# Designing a minibinder against peptide deformylase

The surface this binder covers runs along a helix, across neighbouring loops and into a pocket of peptide deformylase from Alkalispirochaeta. All the structures and binding effects described here come from computer prediction, with none measured at the bench.

Target sequence: MISLVYHPDERLVTPAEPLAEITAATAELATAMVQTMVRANGIGLAGPQVGRMERLFVVGLPDEPPRVFINPRITARSPDEEKYEEGCLSIPGVYANVLRPRAIAIDAWDAQGNPFSLEAEGLLARVILHEYDHLEGVLFVDYLPQRRRDRLLRSYRKPESSEV

Starting binder, 83 residues: MEYLVLINGEERRIFKSEKEVDEFLKDFFEKEMERVKREIKRPKDYGGVVVGIFRIDEEGKLIFLRIERRSLNPYTEDGRINF

The binder lays its strands against the target helix spanning Ala24 to Arg39, while its tail reaches the pocket around Ile43, Gly87 and His130. Substitutions always belong to the binder. Each round is compared with the current lead, initially the starting design.

## Round 1: G47L+G52N+L62K

Loop residue Gly47 grazes the target's Val38 and Arg39, while in the strands Gly52 skims target Thr31 and Leu62 rests on target Ala24. What happens with two added side chains and a new charge?

Computed binding goes down sharply. No reliable bound arrangement emerges, so crowding near the helix is only a guess.

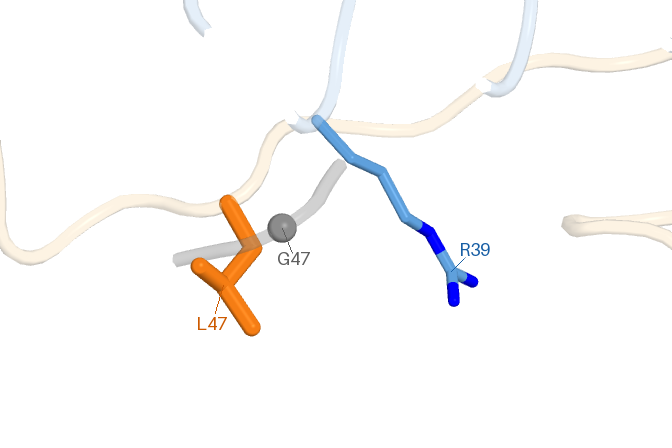
G47L near target Arg39, with the old side chain gray, the new one orange and target residues blue. Here and below, any dashes link polar atoms that lie close in one sampled model; the text counts only contacts that most of the models share.

## Round 2: N8S+G9Q+F64L

Asn8, in the first strand, lies against target Gln35, and Gly9 has no lasting partner. In the fourth strand, Phe64 touches target Ala27, Ala111 and Gln112. How does this trio fare?

The modelled interaction gets much stronger, making this the current lead. Ser8 only brushes Gln35, Gln9 hydrogen-bonds to the backbone of target Met1, and Leu64 retains Ala27 and a backbone hydrogen bond with Gln112. Binder Leu6 and Ile7 gain backbone hydrogen bonds with Gln35. The first strand may sit better, though no single substitution can take the credit.

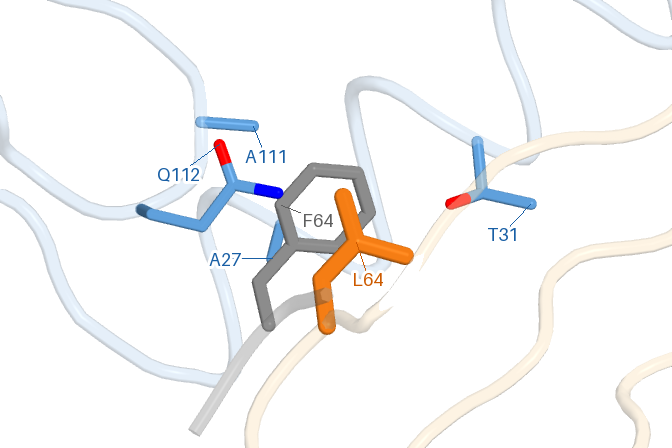
F64L with target Ala27, Thr31, Ala111 and Gln112.

## Round 3: S8Q+V50I+R69S

Ser8 hardly meets target Gln35. Strand residue Val50 covers target Val34, Gln35 and Val38, while Arg69 touches Val38 and Pro66 and hydrogen-bonds to the backbone of Gly60 and Leu61. Do two larger side chains and one smaller one suit these sites?

The set is predicted to be strongly deleterious. Gln8 bonds to Gln35, but Leu6 and Ile7 no longer do. Ile50 loses valine's backbone hydrogen bond there, and Ser69 reaches only Pro66. Poorer seating along the helix is a plausible cause.

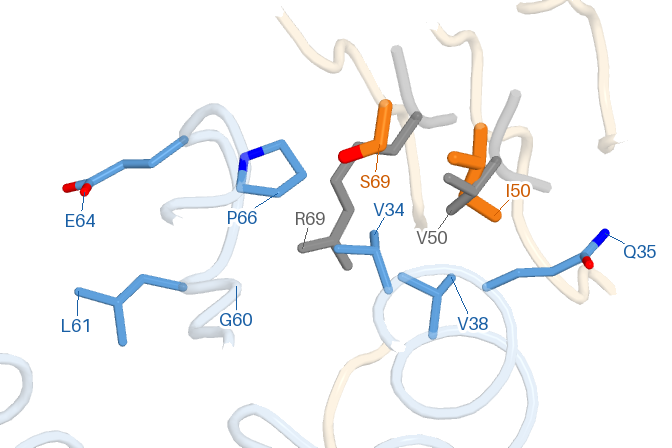
V50I and R69S with target Val34, Gln35, Val38, Gly60, Leu61 and Pro66.

## Round 4: F54L+P74K+N82F

Strand residue Phe54 lies over target Ala27 and Glu28. In the tail, Pro74 meets target Pro62, and Asn82 hydrogen-bonds to the backbones of Ile43 and Cys88. What comes of replacing all three?

Computed binding hardly moves, and the lead stands. Leu54 makes little contact, Lys74 forms a salt bridge with target Asp63, and Phe82 trades the Cys88 bond for contact with Tyr95. Gains and losses may cancel.

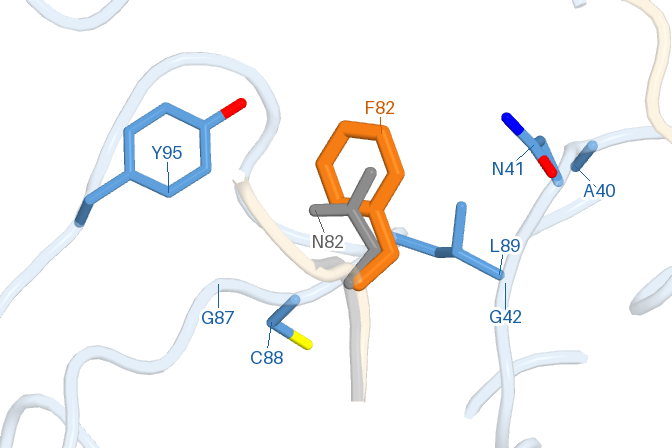
N82F with target residues including Gly87, Cys88, Leu89 and Tyr95.

## Round 5: R69M

Arg69, on the fourth strand, touches target Val38 and Pro66 and donates hydrogen bonds to the target's backbone. How does an uncharged chain compare?

The modelled interaction gets stronger, and R69M joins the lead. Methionine gives up those bonds but nestles against Val38, Gly60 and Pro66. This largely nonpolar patch probably favors a long, greasy chain that carries no charge to bury.

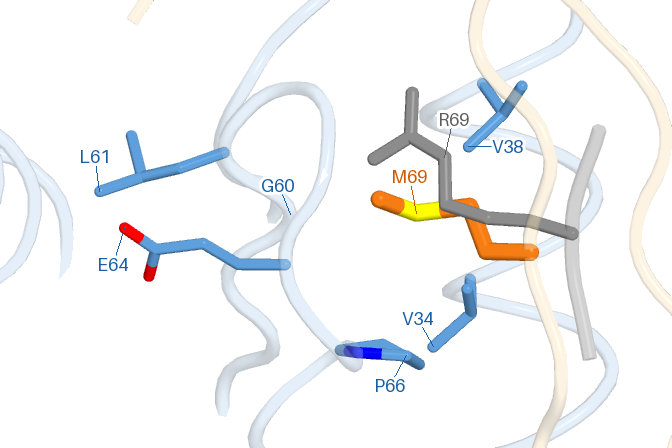
R69M with target Val34, Val38, Gly60, Leu61, Glu64 and Pro66.

## Round 6: F54M+T76I+F83K

Phe54 covers target Ala27 and Glu28, and tail residue Thr76 grazes Tyr95. Terminal Phe83 sits among target Ile43, Tyr84, Glu86, Leu123, Arg126, Val127 and His130. What follows when both rings give way to flexible chains?

Computed binding falls steeply. Met54 shifts to Ala24, Ile76 has no stable partner, and Lys83 leaves the pocket for Asn41. Emptying the pocket probably costs much, although the other substitutions may contribute.

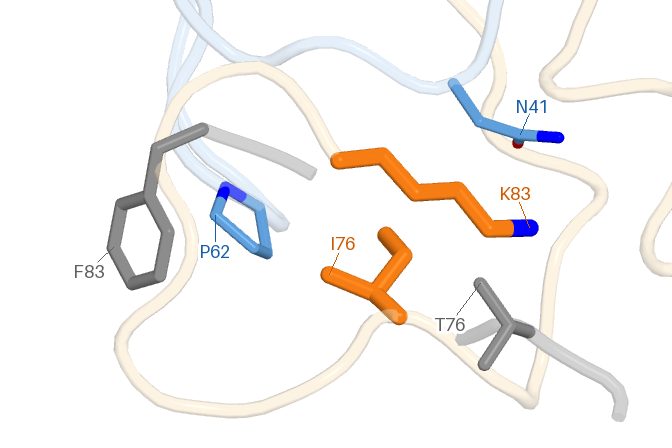
F83K and T76I with target Asn41 and Pro62, the old binder laid onto the new pose.

## Round 7: N73S

Loop residue Asn73 makes only glancing contact with target Asn41. Does shortening it matter?

The substitution is predicted to be neutral and is not kept. Serine touches Asn41 just as lightly, suggesting that this position contributes little.

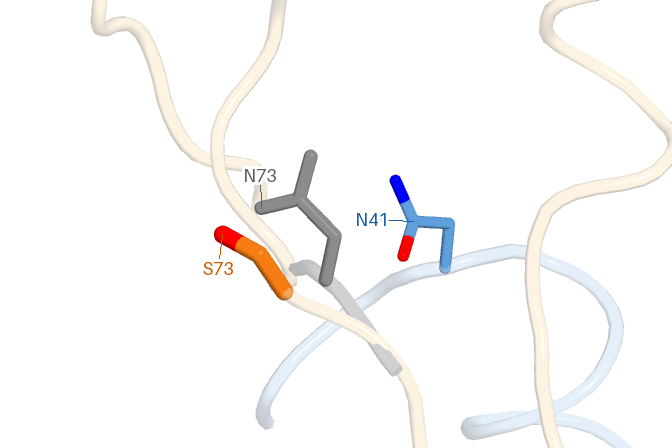
N73S beside target Asn41.

## Round 8: R70K+R80H+F83L

Strand residue Arg70 skims target Val38, tail residue Arg80 forms a salt bridge with Glu85, and Phe83 fills the pocket. How do smaller replacements perform?

The modelled interaction is about as strong as before, so the lead stays. Lys70 has no regular partner, and His80 hydrogen-bonds to Glu85. Leu83 remains in the pocket, keeping the backbone bond to target Gly87 and adding one to Gly44. An aromatic ring appears unnecessary there.

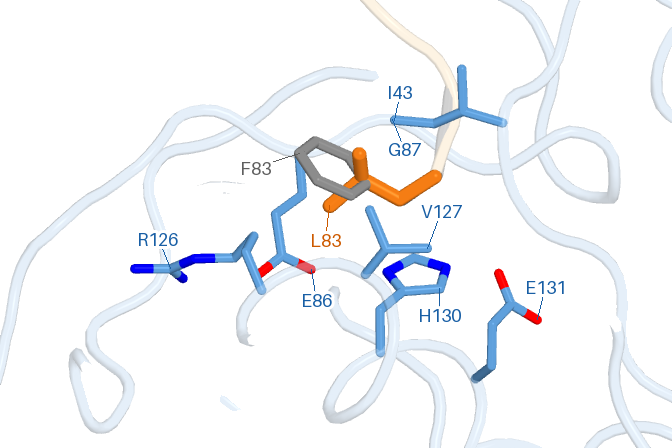
F83L with target Ile43, Glu86, Gly87, Arg126, Val127 and His130.

## Round 9: L64R

Leu64 sits against the target's Ala27 and Ala111, with acidic Glu28 nearby. What does arginine do here?

It is predicted to be severely deleterious, leaving no trustworthy model of the complex. Two alanines offer nothing to offset a charge, which may explain the loss.

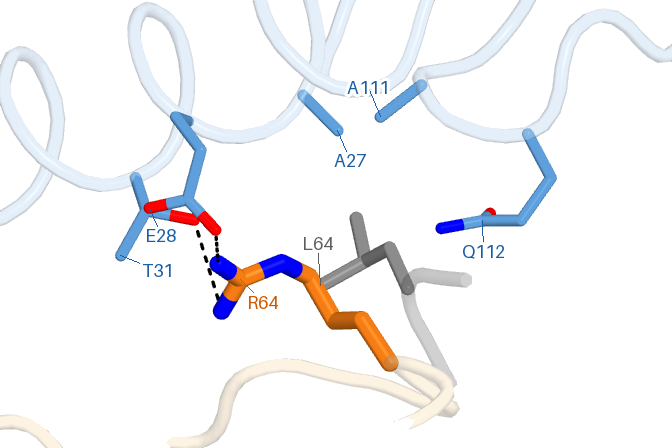
L64R with target Ala27, Glu28, Thr31, Ala111 and Gln112.

## Round 10: D45S+L64F+F83V

Loop residue Asp45 brushes target Arg39, Leu64 meets the two alanines, and Phe83 occupies the pocket. What if position 64 regains its ring while position 83 loses one, alongside a serine at 45?

Computed binding stays roughly level, and nothing is carried forward. Ser45 remains peripheral, Phe64 adds contact with target Gln112, and Val83 holds Ile43, Val127 and His130. Both nonpolar sites seem to accept a range of sizes.

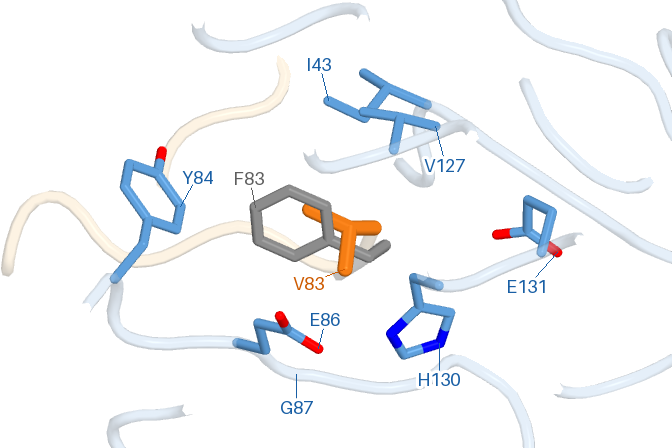
F83V with target residues including Ile43, Gly87, Val127 and His130.

## Round 11: F54K+R70K+Y75M

Phe54 lies on target Ala27 and Glu28, whereas Arg70 and tail residue Tyr75 only graze Val38 and Asn41, respectively. How does a set that puts lysine opposite the glutamate fare?

The modelled interaction gets far weaker. Lys54 forms a salt bridge with Glu28 but abandons Ala27, and Lys70 and Met75 hold nothing consistently. Binder Leu6, Ile7 and Gly47 lose backbone hydrogen bonds to the helix, suggesting a wider loosening.

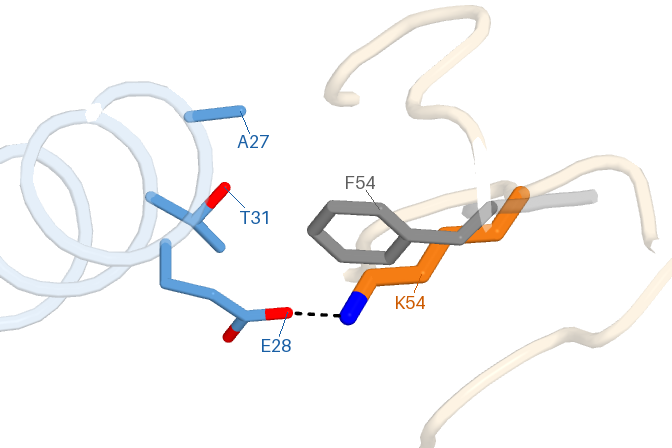
F54K with target Ala27, Glu28 and Thr31.

## Round 12: Q9E+F54R+T76I

In the current lead, Gln9 lightly touches target Met1 and Ile2, Thr76 skims Tyr95, and Phe54 rests on the helix. Does this combination behave differently?

Computed binding again drops a long way. Arg54 pairs with Glu28, Glu9 and Ile76 lack steady partners, and the same backbone bonds disappear. An exposed salt bridge may be a poor substitute for nonpolar contact, though neither round isolates position 54.

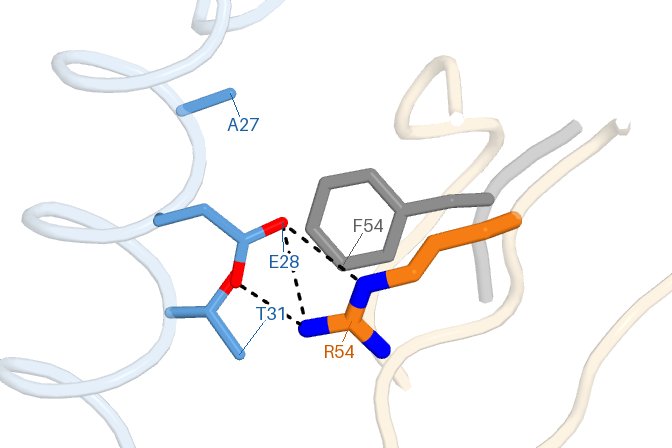
F54R with target Ala27, Glu28 and Thr31.

## Round 13: F54Y

Phe54 presses its ring against target Ala27 and Glu28. What difference does one hydroxyl make?

Tyrosine is predicted to be deleterious. It only brushes Glu28 and Thr31, and Leu6, Ile7 and Gly47 again lose their bonds to the helix. The hydroxyl probably fits poorly here, disturbing how the strands lie.

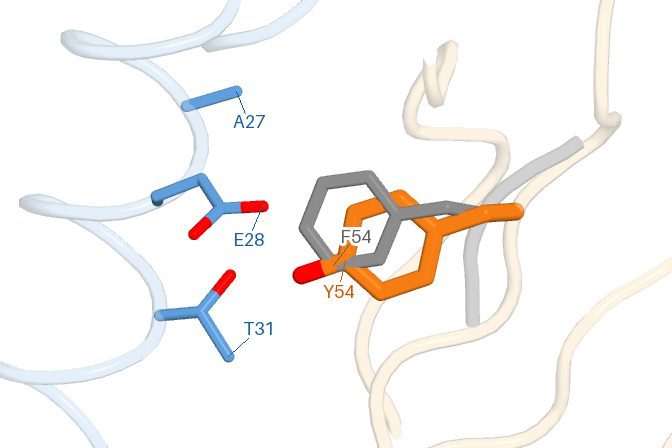
F54Y with target Ala27, Glu28 and Thr31.

## Round 14: G47K+F54L+L64I

Gly47 shares a backbone hydrogen bond with target Val38, while Phe54 and Leu64 both touch Ala27. How does the interface respond to a loop lysine and two aliphatic replacements?

The combination is predicted to be neutral and is set aside. Lys47 and Ile64 make only faint contacts, but Leu54 retains Ala27. Binder Gln9 gains a hydrogen bond to the backbone of target Ile2, perhaps offsetting the losses.

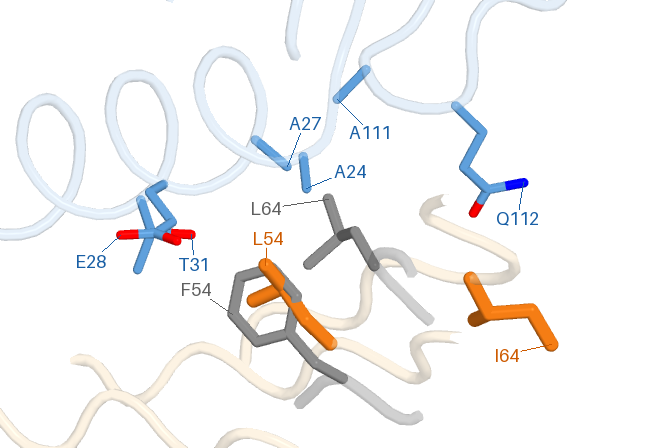
F54L and L64I with target Ala24, Ala27, Glu28, Thr31, Ala111 and Gln112.

## Round 15: P43E+N73S+F83L

The binder's loop residues Pro43 and Asn73 both graze target Asn41, and Phe83 sits in the pocket. What happens when two previously tried substitutions accompany a glutamate?

Computed binding goes up, and all three enter the lead. Glu43 has no persistent partner, Ser73 stays marginal, and Leu83 bonds to the backbones of target Gly44 and Gly87. The extra bond may help, but it also appeared in neutral round 8, so the contacts do not fully explain the gain.

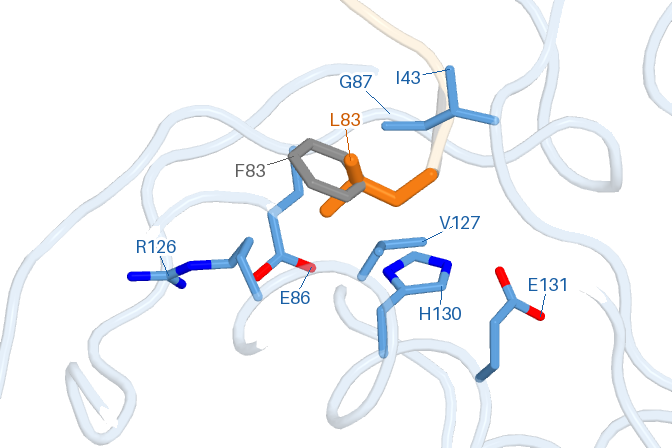
F83L with target Ile43, Glu86, Gly87, Arg126, Val127 and His130.

## What this target wants

The best design overall carries N8S+G9Q+P43E+F64L+R69M+N73S+F83L. Its complex is confidently modelled, with predicted binding far above that of the start.

Final binder: MEYLVLISQEERRIFKSEKEVDEFLKDFFEKEMERVKREIKREKDYGGVVVGIFRIDEEGKLILLRIEMRSLSPYTEDGRINL

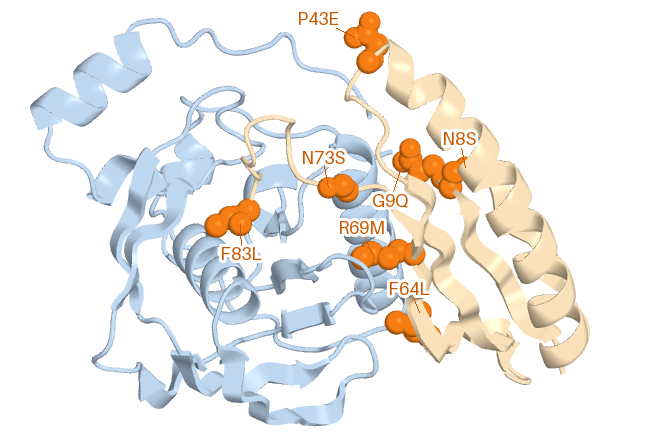
The final complex, target pale blue and binder pale orange, with side chains that differ from the start as orange spheres.

Along the helix, the predictions favor nonpolar binder side chains: valine at 50, phenylalanine or leucine at 54, leucine, phenylalanine or isoleucine at 64, and methionine at 69. They also favor preserving the backbone hydrogen bonds that tie Leu6, Ile7 and Val50 to target Gln35, and the small serine at 8 accompanies that arrangement.

In the tail, the favored designs keep positions 81 to 83 bonded to the target's backbone at Ile43 and Gly87, with a polar partner for Glu85 at 80. Position 83 suits leucine, phenylalanine or valine.

The clearest things to avoid are arginine at 64 and tyrosine at 54, each predicted to weaken binding by itself. Positive charges at 54 or 83 also look unfavorable, though that evidence comes only from combined substitutions.